Researcher: The target is a DUF721 domain-containing protein from Bacteroidota: MRRSETQSLGSVIKEYLKESRMDGKLAEVEAINSWETIIGKTIARATTNIYIKNSVLYVHLRSSIVRNELFMMRHQIVDAMNNHVGRKVIREIVLR

The starting antibody Fv, numbered sequentially along each chain, is: VH: EVQLVQSGAEVKKPGESLKISCKGSGYDFTSYLLGWVRQMPGKGLEWMGIIEPFNSDTRYSPSFQGQVTISADKSITTAYLQWSSLKASDTAMYYCARVDLDRFQPFDHWGQGTLVTVSS VL: DIVMTQTPLSSPVTLGQPASISCRSSQSLLFDEDISLLYWLQQRPGQPPRLLIYEASNRFSGVPDRFSGSGAGTDFTLKISRVEAEDVGVYYCMQYNEYPVTFGGGTKVEIK

A model of the two together, with the target as the first chain:
Amino acid sequence: MRRSETQSLGSVIKEYLKESRMDGKLAEVEAINSWETIIGKTIARATTNIYIKNSVLYVHLRSSIVRNELFMMRHQIVDAMNNHVGRKVIREIVLR
Amino acid sequence: EVQLVQSGAEVKKPGESLKISCKGSGYDFTSYLLGWVRQMPGKGLEWMGIIEPFNSDTRYSPSFQGQVTISADKSITTAYLQWSSLKASDTAMYYCARVDLDRFQPFDHWGQGTLVTVSS
Amino acid sequence: DIVMTQTPLSSPVTLGQPASISCRSSQSLLFDEDISLLYWLQQRPGQPPRLLIYEASNRFSGVPDRFSGSGAGTDFTLKISRVEAEDVGVYYCMQYNEYPVTFGGGTKVEIK
């Protein structure tokens, strides 16, 4: 961190997070934590794995109907998740 | 106040085309999937397929793949089921039904049905 | 395809008496440890079907508490504790676990 004048602790922390890409990782965690809110308790409980890689959300579910129907609604899910976080975290969803 | 209102009964001859409609109101049309179900006279229920109305993504039962077309016009909150060439065996009642994926309640609301009669 | 088998085909019942309808699936309908993707529909004469029970045992909004569902996996039951005249119709079980969506053959409940 290069500094030209006195900064608050909050400002220093924000600059550190930006430079270390910590904001991006925290946003991904927040996006994943929003899954239950967006999709409901039933589907969230039956989700066997969920993670983000290269701005793609990967979700593992047992039911082929549920996977297909969530994929059919993928744009609404992506928008809801990004809006919940307040920034674009994911660009697409993959159901397995 | 969720309502699915279908187009009226149809009497057709074999070989004719037909497009029947299902208009949704009282809910956000593009937030729910919409399915089509056939009931032949005196018979049970048969799933025909489903559509996501925002993107018009569809999935068909193998029994109906290539036999019908499912489509939607989200600007007028309406879904369609259509045949390019009707057969006598298409004589049936046709229902649209909404899918609430969030509550895991498929077919939570149904249209009143459209009776299609195909005869010479 | 998941085959859904209902028994009986017809259930004539005296008013005020219970009715019981059985549904068996050819494959497990378990979505997770506690949830089976089995649904019950009611079709009154001349009317469209309506959702009665979702996820095997939960009553849909507006469904009277005389209707109850039970079972898990492959064997399911719909019970009407006291049959009323308005309960006449055909009842279908439906699975929503794998495409194609499939229904039981139906059980006609009628007053004798």

Modeller: All structures and effects here are computed rather than measured, with each outcome reflecting how a predicted interface is rated.

Researcher: Heavy D102, in CDR-H3, only grazes target I38, I39 and G40. Is the D102F variant predicted to bind better, worse or the same as the start?

Modeller: Far better, and it becomes the baseline. F102 rests against target I39, L70 and M73. This nonpolar helical patch probably suits a larger, greasier side chain more than a short acid.

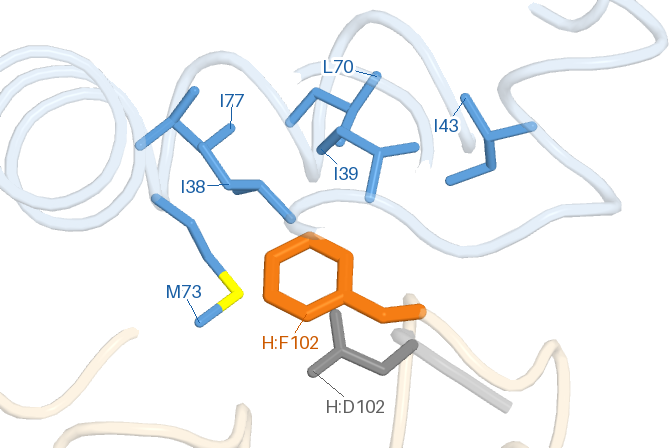
Heavy D102F near target I39, L70 and M73, with the old side chain gray, the new one orange and target residues blue. These views use one predicted model apiece and draw its polar contacts as dashes; only those that persist from model to model count as bonds in the text.

Researcher: Light I35, in CDR-L1, touches target T42. Is I35Y predicted to bind worse than the baseline?

Modeller: No, they're comparable, so I35 stays. The tyrosine instead lies against target R45 and hydrogen-bonds to it, apparently an even trade.

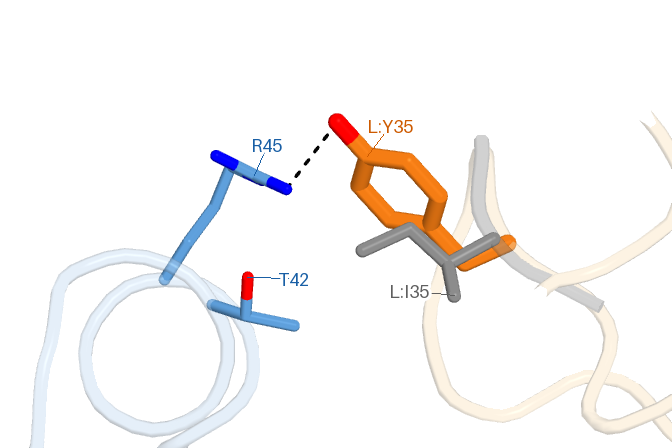
Light I35Y beside target T42 and R45.

Researcher: Heavy E52, in CDR-H2, contacts target M72 and M73 and hydrogen-bonds to Q76. Light N97, in CDR-L3, bonds through its backbone to target S63 and I65. Would heavy E52F/light N97A disrupt binding?

Modeller: No, predicted binding looks undisturbed, and neither is kept. F52 covers the same target residues without the hydrogen bond. A97 retains the backbone bonds and adds one to target S64, suggesting the asparagine side chain is dispensable.

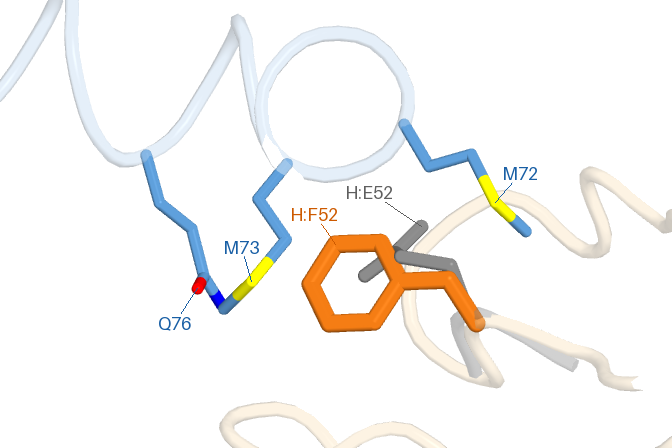
Heavy E52F with target M72, M73 and Q76.

Researcher: Heavy F102 sits on target I39, L70 and M73. Does F102M come out better, worse or the same?

Modeller: About the same in the prediction, so F102 remains. Methionine keeps only I39 of those partners, while contacts elsewhere come and go. An aromatic ring seems unnecessary here.

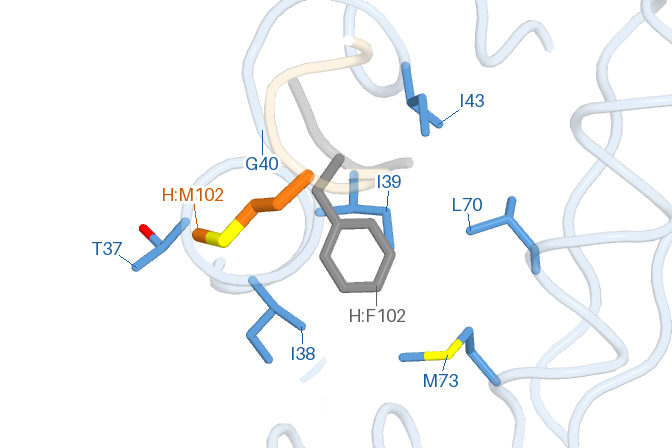
Heavy F102M near target I39, L70 and M73.

Researcher: Light F31, in CDR-L1, touches target A46, S63 and V66, and its backbone bonds to R62. Is F31L expected to bind worse?

Modeller: No, it's predicted to be far better, and it joins the baseline. L31 contacts target T42 and A46 and keeps the backbone bond. Heavy L101 gains contact with target I43, light D32 with target R45, and light E55 hydrogen-bonds to target T42. The smaller side chain may let neighbouring residues settle closer.

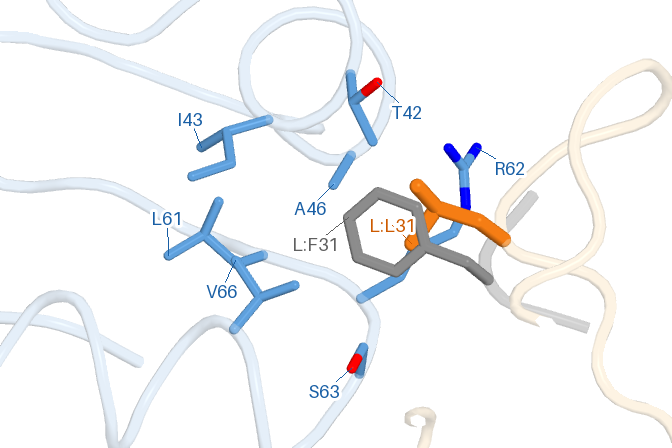
Light F31L among target T42, A46, R62, S63 and V66.

Researcher: Heavy R59, in CDR-H2, hydrogen-bonds to target N68 and touches M72. Light Y99, in CDR-L3, lies against target I65, N68 and E69, hydrogen-bonding to the last. Would heavy R59K/light Y99A disrupt binding?

Modeller: No, modelled binding holds, and the baseline stands. K59 makes little contact, and A99 has just a backbone bond to target S64. Gains elsewhere, including a salt bridge from heavy D57 to target R74, may compensate.

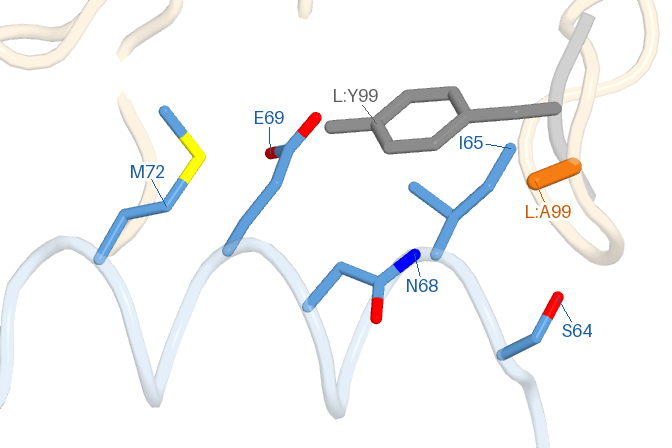
Light Y99A with target S64, I65, N68 and E69.

Researcher: Is heavy R59V alone, replacing that partner of target N68 and M72, better, worse or the same?

Modeller: The prediction is about the same, so R59 stays. Valine keeps the M72 contact but loses the hydrogen bond, and heavy D57 again pairs with target R74. The bond to N68 appears expendable.

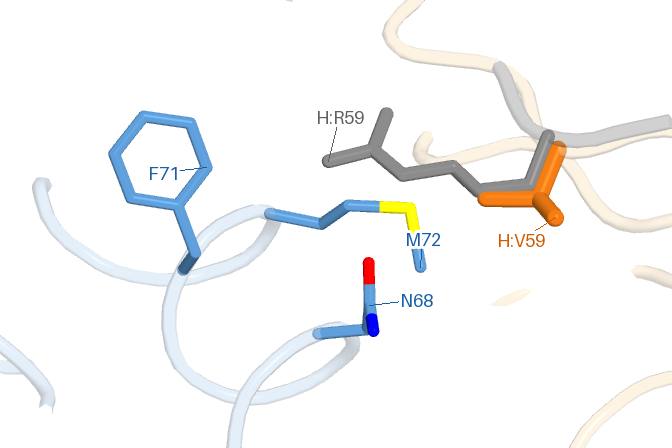
Heavy R59V near target N68, F71 and M72.

Researcher: Heavy L33, in CDR-H1, contacts target E69, M72 and M73. Light Y96, in CDR-L3, touches target I65 and E69 and hydrogen-bonds to E69. Is heavy L33Y/light Y96N worse at binding than the baseline?

Modeller: Yes, it's predicted to be far worse, and it is dropped. The antibody cannot be placed reliably, so there are no new contacts to describe. Tyrosine might crowd the target helix, or asparagine might fall short of E69, but neither replacement can be blamed individually.

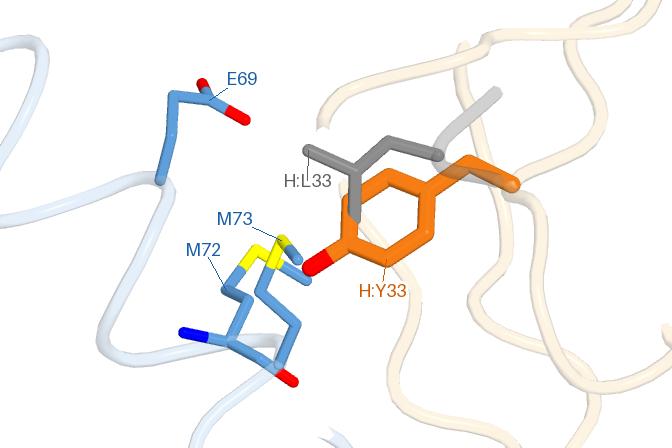
Heavy L33Y with target E69, M72 and M73.

Researcher: Heavy L101, in CDR-H3, meets target I43, E69, L70 and M73, while light L37, in CDR-L1, hardly reaches target T42 and S63. Would heavy L101V/light L37F disrupt binding?

Modeller: No, it enhances predicted binding, and both are carried forward. V101 keeps only target E69 and M73, while F37 presses on target T42, I65 and V66. The ring may fill spare room, outweighing several lost contacts, though no variant separates the two replacements.

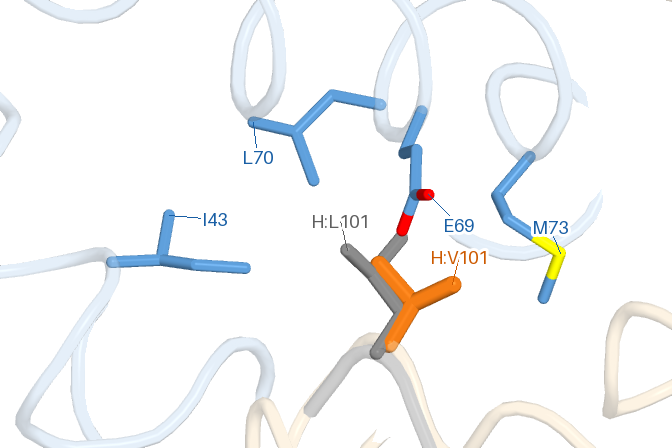
Heavy L101V among target I43, E69, L70 and M73.

Researcher: Light D34, in CDR-L1, lies against target R45 and forms a salt bridge with it. Is D34W better, worse or the same?

Modeller: Computed binding is about the same, so D34 remains. Tryptophan touches R45 without the charge pairing, and its broad face perhaps makes up the difference.

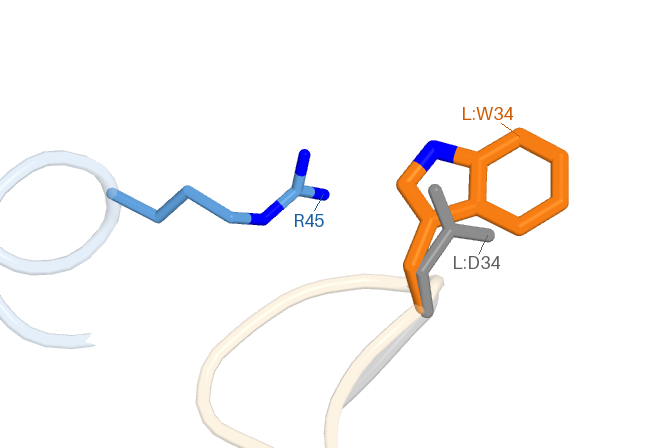
Light D34W beside target R45.

Researcher: Heavy T30, in CDR-H1, bonds through its backbone to target Q76. Light Y99 now touches target M72 as well as I65, N68 and E69. Is heavy T30L/light Y99R worse than the baseline?

Modeller: No, they're predicted to be comparable, and neither is adopted. L30 keeps the backbone bond, which needs no particular side chain. R99 touches target I65 and forms a salt bridge with E69, possibly offsetting the lost ring contacts.

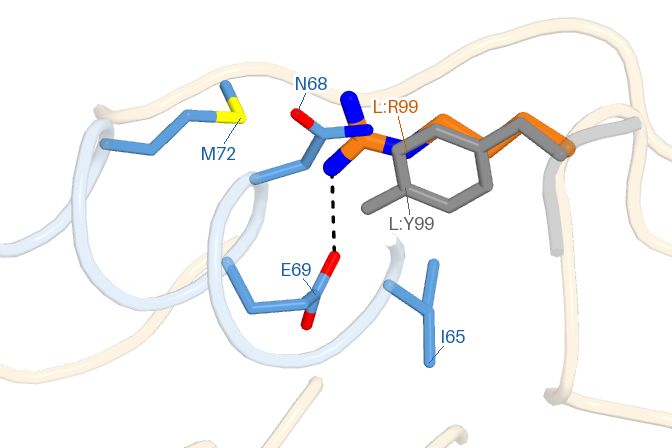
Light Y99R with target I65, N68, E69 and M72.

Researcher: In this baseline, heavy F102 contacts target I39, M73 and I77. Would F102K disrupt binding?

Modeller: No, binding looks undisturbed in the prediction, and F102 stays. Lysine touches target I39 and hydrogen-bonds to the backbone of T37. Phenylalanine, methionine and lysine all reach I39 and lack aspartate's negative charge, and either feature could explain why they fit.

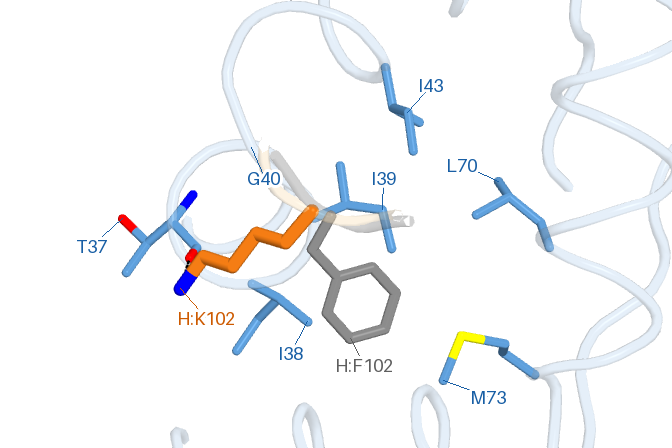
Heavy F102K near target T37, I39 and M73.

Researcher: Heavy E52 now touches target M72 and hydrogen-bonds to Q76. Is E52S better, worse or the same?

Modeller: About the same as modelled, so E52 is retained. Serine bonds to the backbone of target M72, and heavy F54 gains contact with target Q76. This position seems to accept quite different side chains.

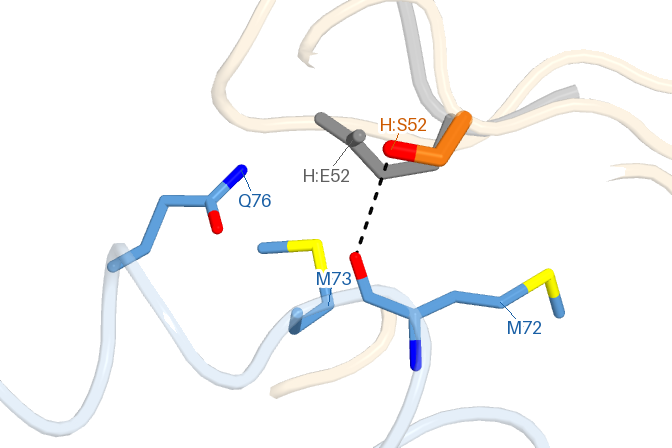
Heavy E52S with target M72, M73 and Q76.

Researcher: Light L31 now rests on target R45, A46 and R62, with a backbone bond to R62. Is L31F worse at binding than the baseline?

Modeller: Yes, predicted binding is worse, so L31 stays. The ring touches target T42, A46 and S63, and the backbone bond is gone. Light F37 also loses target I65, and light Y99 loses target M72. Leucine wins in both backgrounds, suggesting that the ring's bulk hinders packing nearby.

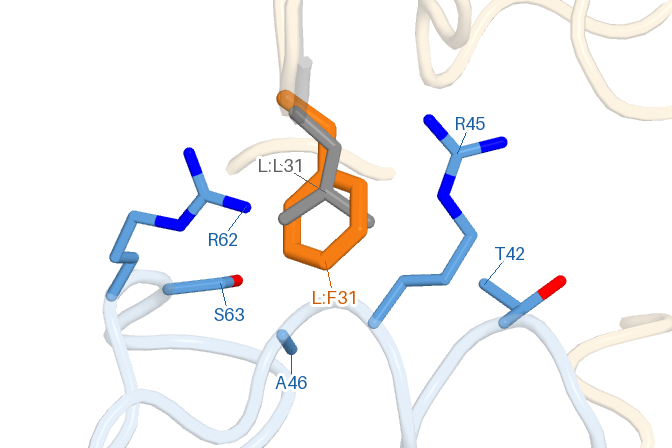
Light L31F among target T42, R45, A46, R62 and S63.

Researcher: Light D34 has its salt bridge with target R45. Would D34E disrupt binding?

Modeller: No, expected binding is much the same, and the baseline holds. Glutamate preserves both the contact and the bridge, the flexible arginine presumably accommodating its extra length.

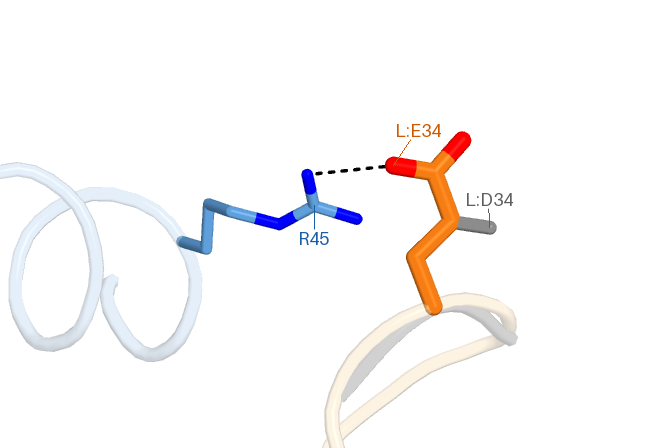
Light D34E beside target R45.

Researcher: Heavy E52 meets target M72 and Q76, and heavy F102 meets target I39, M73 and I77. Is the combined heavy E52S/F102K variant better, worse or the same?

Modeller: It's predicted to be about the same and isn't kept. S52 touches target M72 and bonds to its backbone, while K102 touches target I38 and I39 and bonds to the backbone of T37. This resembles the single replacements, so the sites appear largely independent.

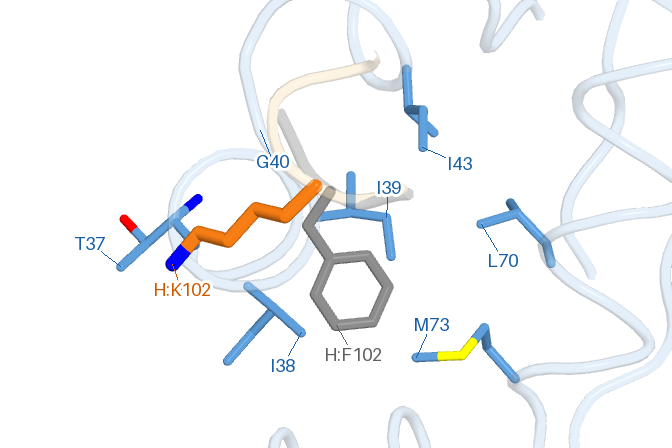
Heavy F102K, from the paired variant, near target T37, I38 and I39.

Researcher: Which design ranks best overall?

Modeller: The one with heavy L101V/D102F and light F31L/L37F. Its interface is confidently modelled, and it is predicted to bind far better than the start: VH: EVQLVQSGAEVKKPGESLKISCKGSGYDFTSYLLGWVRQMPGKGLEWMGIIEPFNSDTRYSPSFQGQVTISADKSITTAYLQWSSLKASDTAMYYCARVDVFRFQPFDHWGQGTLVTVSS VL: DIVMTQTPLSSPVTLGQPASISCRSSQSLLLDEDISFLYWLQQRPGQPPRLLIYEASNRFSGVPDRFSGSGAGTDFTLKISRVEAEDVGVYYCMQYNEYPVTFGGGTKVEIK

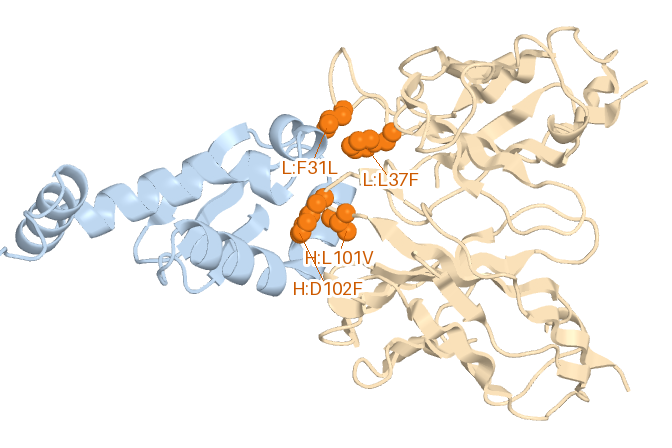
The whole final complex, with the target pale blue, the binder pale orange and side chains that differ from the start as orange spheres.

Researcher: What does this target want from a binder?

Modeller: The predictions favor well-sized nonpolar side chains against its helices. Heavy 102 does well with a side chain that reaches target I39, whether phenylalanine, methionine or lysine. Light 31 prefers leucine beside target A46. Light F37, on target T42, I65 and V66, is favored together with heavy V101.

Around these, the modelled interface keeps heavy L33 on target M72 and M73, heavy F104 on target T42, I43 and V66, and light Y96 bonded to target E69. Acidic light D32 and D34 pair with target R45, although the charge at light 34 is optional. Heavy 30, 52 and 59 and light 35, 97 and 99 tolerate the replacements tried, without gain.

The predictions argue against aspartate at heavy 102, phenylalanine at light 31, and combining heavy L33Y with light Y96N.